User: What chemical problem does this site on a bacterial HPt domain-containing protein pose? The target sequence is: MNLKDALELAGVDYEMTLNRFSNNAMLLERFVKKFPNDKTFEELDAAVGDKRYGDVERSAHTLKGIAANLGFQYLSDLSAEVVNLVRSDHYDKDNIGIAFSRVAEEYEKVVSCVNRLD

The starting minibinder is: MSNREEAEEAARELRERLKELGRPELGDAIYKMFMDMIEGERATFKNPEEAENDPFYAWLPEMIPDALELLEENVKKEDAQ

Predicted complex (target, then binder):
Amino acid sequence: MNLKDALELAGVDYEMTLNRFSNNAMLLERFVKKFPNDKTFEELDAAVGDKRYGDVERSAHTLKGIAANLGFQYLSDLSAEVVNLVRSDHYDKDNIGIAFSRVAEEYEKVVSCVNRLD
Amino acid sequence: MSNREEAEEAARELRERLKELGRPELGDAIYKMFMDMIEGERATFKNPEEAENDPFYAWLPEMIPDALELLEENVKKEDAQ
């Protein structure tokens, strides 16, 4: 599957994202292909499981930033929800777990789409 | 040096390297791309000091050398034609 089709399958606005990468599709593809190997999601998952909420905030905020720059906007928005919940005065471990499960589901979809690249 | 400062230095080095390879306009464009990412991430913090060691800026320094390697290889292929 070519870059445009794989990214659009993942829900990416391809033209806007390519423009962010100076219209350099080769560079965009390199960044996208490295995303499944980035440790941020793995660290977030571990921090949620261990109830290390400072690390949850940090890892979710990083995932939000990385995802946004690669055009994975829904993944970025879901990650931002985790950040907001951990920062709130009224956070509940069940609410954080539910928000994280949505991140995990979208992350798996994104990685599946990226892995279809030639 | 903070993670942000390291990312900015890596972006400047990338620009200089592409200039040395005869691609100053490419160097400027990719530099601007990375600086836009750096400033965009910084803008998500209420307090700029909180951004200085954000792990996002550790991600960029890992990506910048890989990007340079890719771009250098492409320039060398173009020059060999």

Reply: A binder has to cover greasy helical surface while accommodating the polar groups around it. The target's F21, L27, F31, I66 and L70 are hydrophobic, R30 and K34 are positive, and H61 and T62 offer hydrogen bonds. The binder meets them mainly with helices 2 and 4. All structures and binding effects described here are computed, not measured.

User: The binder's D66 forms a salt bridge with target R30, and its L70 rests on target M26, L27 and R30. What do the replacements D66W and L70Q do?

Reply: The mutant is predicted to bind far more weakly. No reliable bound arrangement emerges, so losing both a charge pair and a hydrophobic contact is only a plausible explanation.

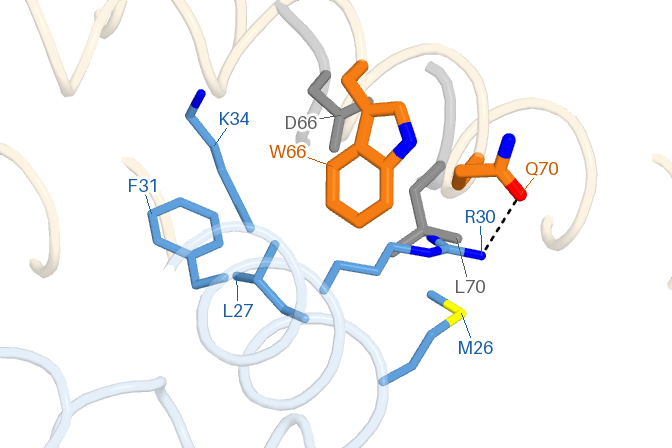
D66W and L70Q near target M26, L27 and R30, with old side chains gray, new ones orange and target residues blue. Throughout, dashed lines are the polar contacts of just the one model drawn; the discussion ignores those that don't recur across predictions.

User: Binder L26 grazes target N24, and loop residue F45 lies against target H61. What about L26R with F45L?

Reply: This is a poorer predicted binder. R26 finds no steady partner, L45 still touches H61, and binder E50 comes near target E57. Repulsion or the missing aromatic ring could be responsible.

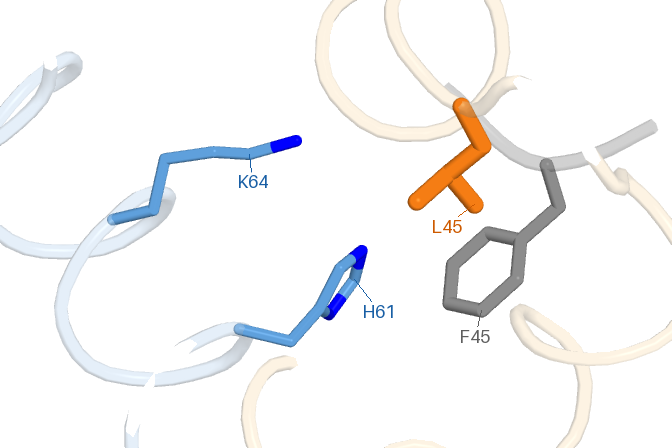
F45L beside target H61 and K64.

User: And L70W alone, at the leucine covering target M26, L27 and R30?

Reply: The modelled interface deteriorates sharply. Tryptophan keeps M26 and R30 but loses L27, and binder N74 leaves M26. Although binder M37 gains target R20, the bulky ring probably fits poorly.

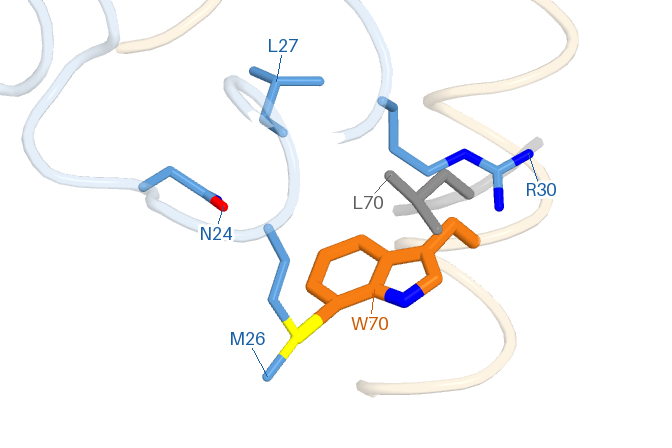
L70W among target M26, L27 and R30.

User: In helix 2, E41 hydrogen-bonds to target H61. How does E41L fare?

Reply: It is predicted to be deleterious. Leucine only brushes H61, apparently giving up the hydrogen bond for little packing in return.

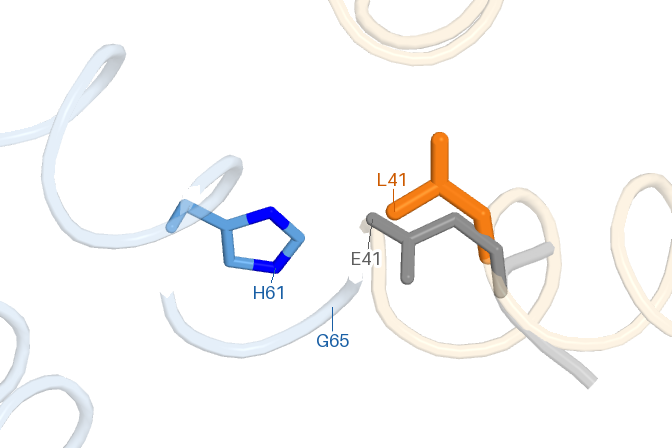
E41L near target H61 and G65.

User: Binder M33 contacts target F21 and L27, while M37 contacts target F21 and N69. What happens with M33S and M37E?

Reply: Predicted binding is much weaker, and the binder has no dependable placement. Small or charged side chains presumably cover F21 badly, though the two effects cannot be separated.

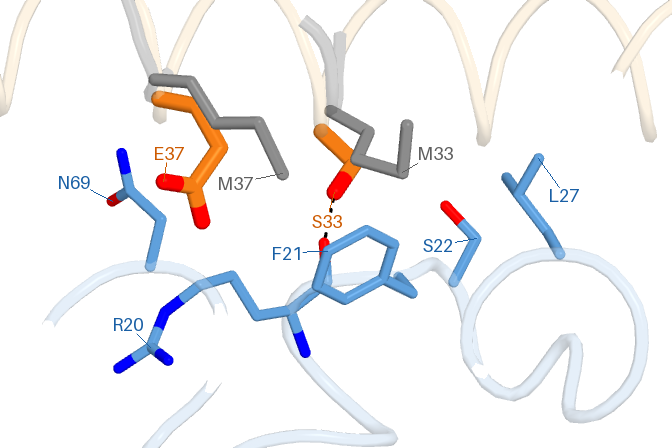
M33S and M37E around target F21, L27 and N69.

User: What if E41Y replaces the glutamate bonded to target H61?

Reply: The mutant is predicted to bind more tightly and becomes the current lead. Tyrosine keeps a hydrogen bond to H61 and adds packing against H61 and target G65. Glycine's lack of a side chain likely leaves room for the ring.

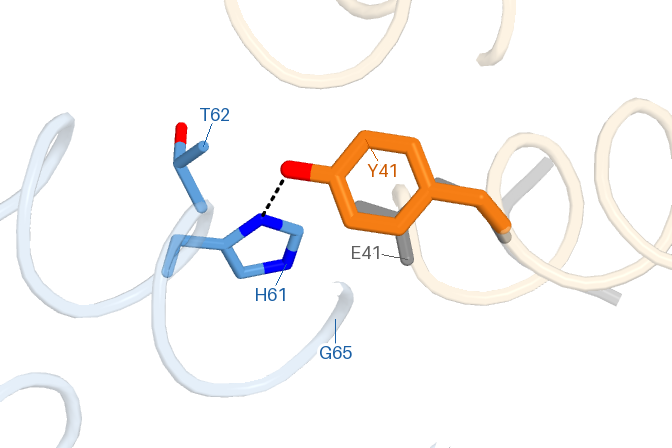
E41Y with target H61, T62 and G65.

User: Binder L26 skims target N24, and I30 sits on target L27. What comes of L26D with I30V?

Reply: The modelled interface deteriorates. D26 has no lasting contact, and V30 still meets L27. The smaller valine may cover it less well, but either replacement could be at fault.

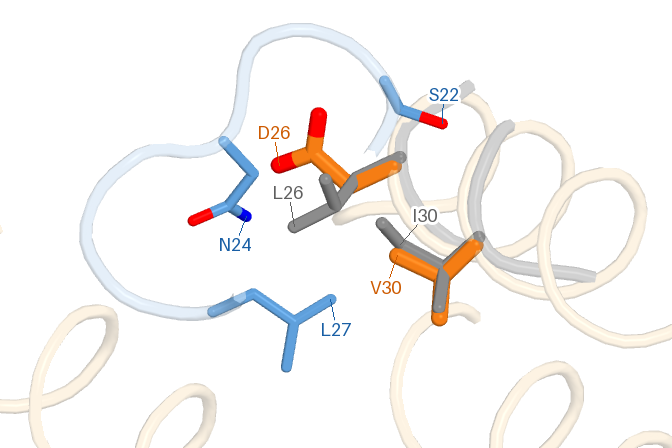
I30V and L26D near target S22, N24 and L27.

User: How about M33L, at the methionine spanning target F21 and L27?

Reply: On this lead it is predicted to bind more weakly. Leucine touches target R20 and F21 but not L27, and binder A29 loses its backbone hydrogen bond to target S22. Those losses may matter in this setting.

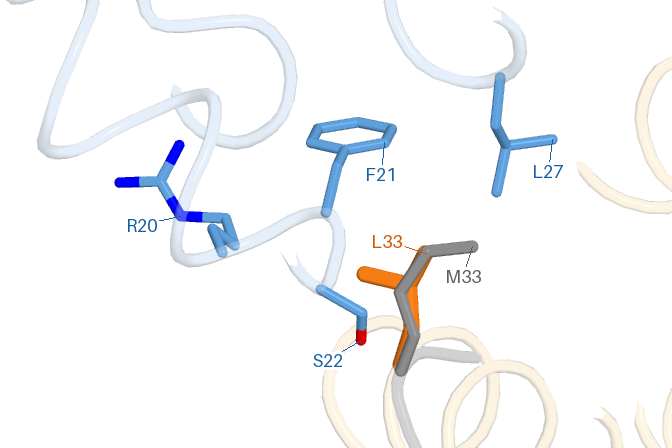
M33L among target R20, F21, S22 and L27.

User: Y41 bonds to target H61 and lies over H61 and G65. What does Y41R do?

Reply: It makes a poorer predicted binder. Arginine hydrogen-bonds to H61, including its backbone, but leaves G65, and binder D54 loses its bond to target T62. Hydrogen bonding to H61 seems insufficient to match tyrosine.

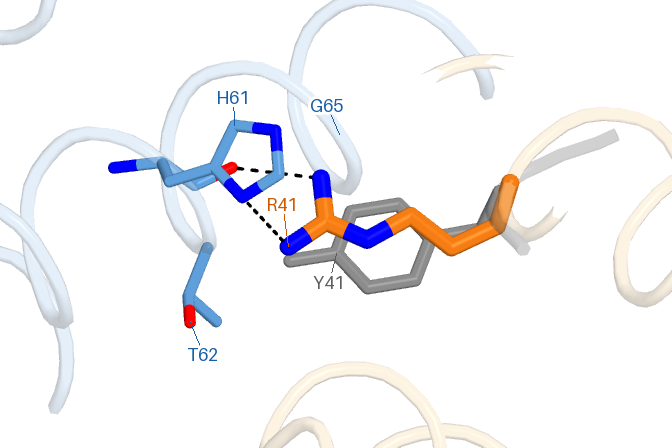
Y41R beside target H61, T62 and G65.

User: In the current lead, helix 4's D66 only grazes target R30 and K34, and A67 grazes target L27. What about D66F with A67M?

Reply: The pair is predicted to be deleterious. Yet F66 packs against R30 and K34, M67 against target L27 and F31, and binder M37 gains target R20. Removing a negative charge near two positive residues, or crowding, may outweigh the added contact.

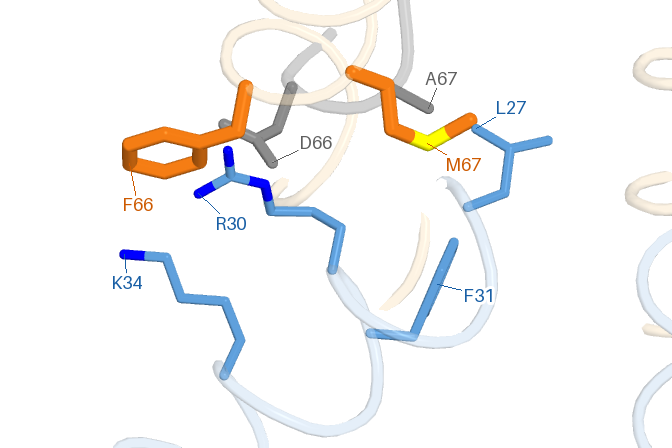
D66F and A67M facing target L27, R30, F31 and K34.

User: Binder M33 covers target F21 and L27, and T44 lightly touches target H61. How do M33F and T44D fare?

Reply: The mutant is a far poorer predicted binder. F33 reaches target R20, F21, L27 and F31, while D44 hydrogen-bonds to H61 and pairs with target K64. However, binder M37 loses F21, so the new ring may be displacing a useful neighbor.

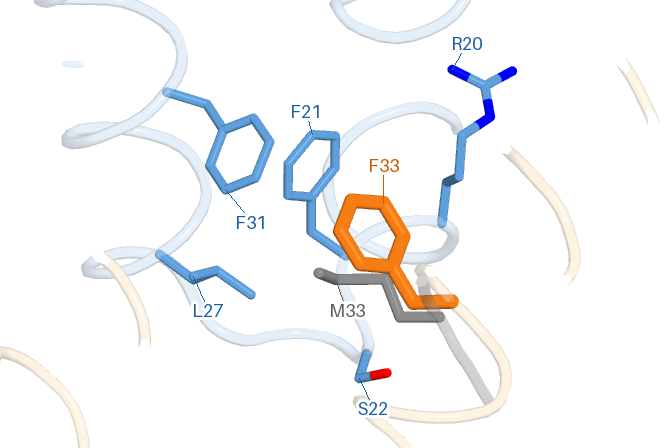
M33F among target R20, F21, L27 and F31.

User: A10 in helix 1 has no steady target contact, and P55 in helix 4 now rests on target R58. What follows from A10L with P55G?

Reply: The modelled interface improves, making this the current lead. L10 stays off the target, and G55 just brushes target T62. Binder Y41 gains a bond to the H61 backbone and D66 packs against target K34, while M37 loses target N69. The binder may settle differently, but neither replacement can be credited alone.

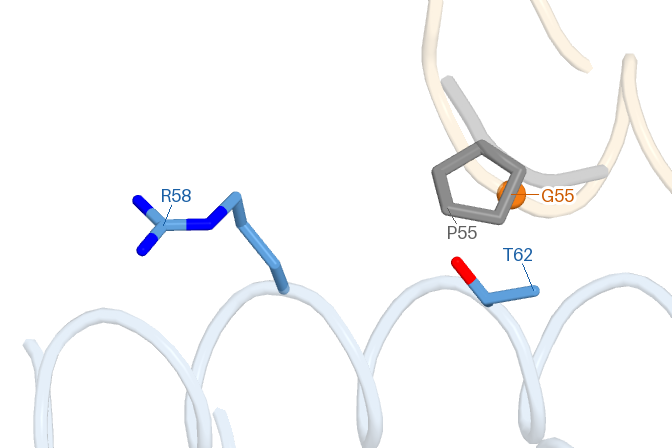
P55G near target R58 and T62.

User: M33 still touches target F21 and L27. What does M33L do in this background?

Reply: Here it is predicted to be neutral and is not kept. Leucine again trades L27 for target R20, and the bond from binder A29 to target S22 disappears. Binder M37 regains target N69, which may compensate.

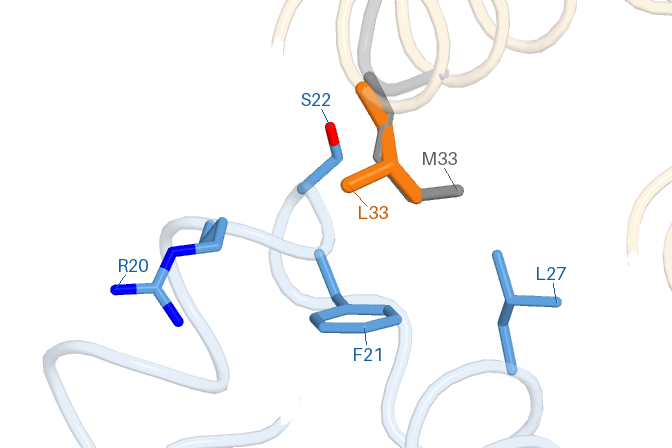
M33L beside target R20, F21 and L27.

User: Binder F45 lies on target H61, and F56 on target G65, I66 and N69. What about F45Y with F56L?

Reply: Weaker binding is predicted. Y45 adds a hydrogen bond to H61, but L56 retains only I66. Binder D54 loses target T62 and W59 loses target L70, despite gains by binder M37 and A67. The broad ring at 56 may help seat this region.

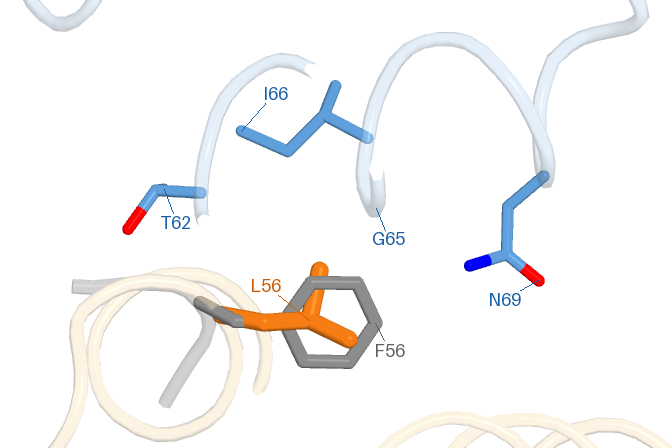
F56L near target G65, I66 and N69.

User: E13 in helix 1 makes no stable target contact. Does E13Q matter?

Reply: Predicted binding is essentially unchanged. Glutamine also stays clear of the target, so this charge seems unimportant to the interface.

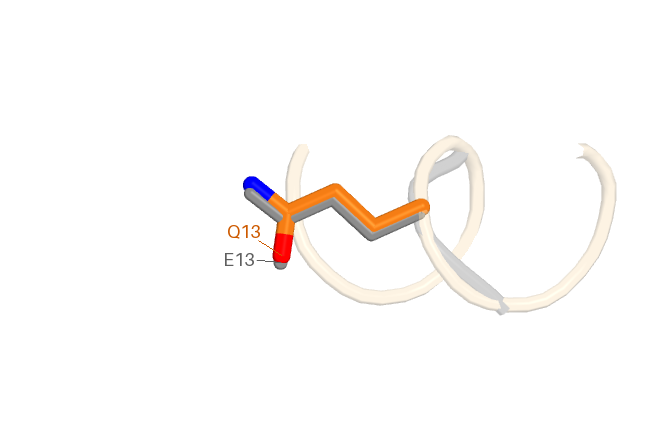
E13Q, with no target residue close enough to draw.

User: And E13Q together with M33L, pairing that remote site with the contact to target F21 and L27?

Reply: The combination is predicted to be neutral, so the current lead stands. Q13 has no partner, and the contacts shift just as they do with M33L alone.

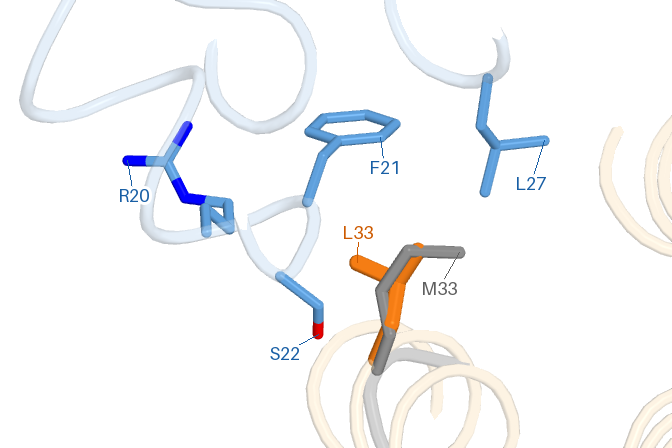
M33L near target F21, S22 and L27.

User: Binder P61, in helix 4, has no steady target contact. What if P61V accompanies M33L, at the methionine on target F21 and L27?

Reply: This mutant is a better predicted binder and becomes the current lead. L33 makes the familiar shift to target R20 and F21, and V61 stays off the target. Since M33L alone is neutral here, P61V is implicated, alone or in combination. Contacts do not explain the gain, but replacing proline restores a backbone NH and may steady the helix.

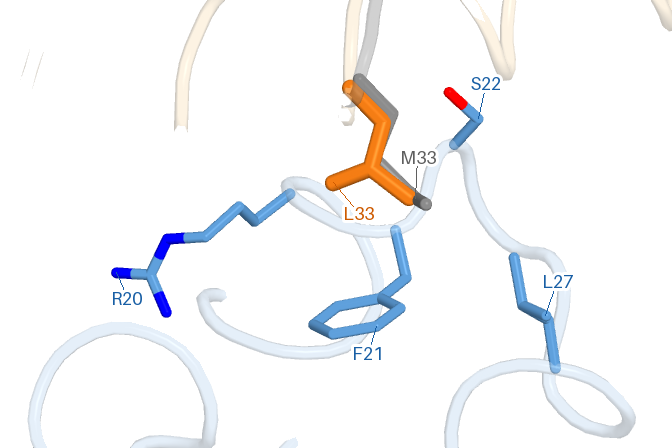
M33L with target R20, F21 and S22.

User: Y41 engages target H61 and G65, and D66 now touches target R30 and K34, forming a salt bridge with R30. What do Y41M and D66E do?

Reply: The modelled interface is about as good as before, and neither is kept. M41 only packs against H61, while the longer E66 forms salt bridges with both R30 and K34. A loss and a gain may cancel.

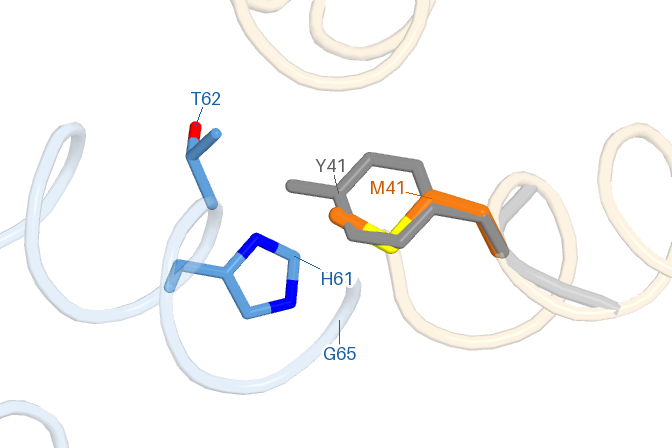
Y41M near target H61, T62 and G65.

User: Binder L33 meets target R20 and F21, and N74 meets target M26. How about L33M with N74W?

Reply: The pair is predicted to be neutral, leaving the lead in place. M33 returns to target F21 and L27, W74 stays on M26, and binder M37 loses target N69. The larger ring brings no evident advantage.

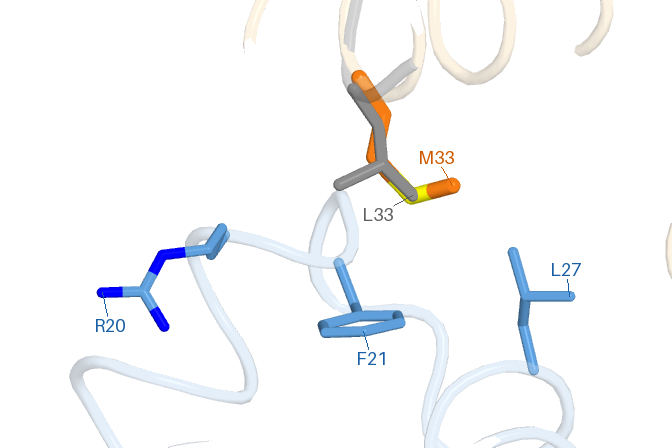
L33M beside target R20, F21 and L27.

User: Which design is best overall?

Reply: The one carrying A10L, M33L, E41Y, P55G and P61V, which is predicted to bind far more tightly than the start, with a confidently modelled interface. Its sequence is: MSNREEAEELARELRERLKELGRPELGDAIYKLFMDMIEGYRATFKNPEEAENDGFYAWLVEMIPDALELLEENVKKEDAQ

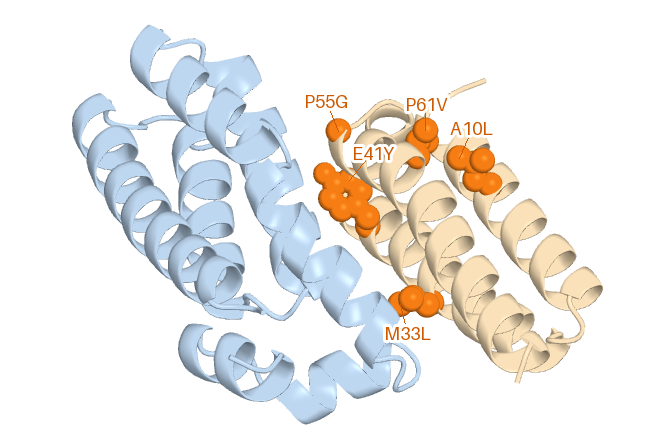
The final complex, with the target pale blue, the binder pale orange and side chains that differ from the start as orange spheres.

User: So what does this target want from a binder?

Reply: The predictions favor well-fitted hydrophobic coverage. On the binder, that means leucine or methionine at 33, depending on background, and M37 over target F21, with I30 and L70 against target L27. Binder F34, W59 and M63 cover target F31, though none is varied, and F56 lies over target G65 and I66.

At the polar edges, they favor tyrosine at binder 41, which both bonds to and packs against target H61, supported by binder T44 and F45. An acidic residue at binder 66 appears to suit target R30 and K34. Removing the prolines at binder 55 and 61 accompanies predicted gains, though neither change is isolated.

They disfavor tryptophan at binder 70 and leucine or arginine at 41. Paired replacements also caution against polar residues at 33 and 37, aromatic ones at 33 or 66, and a smaller side chain at 56. Extra contacts alone do not ensure tighter predicted binding.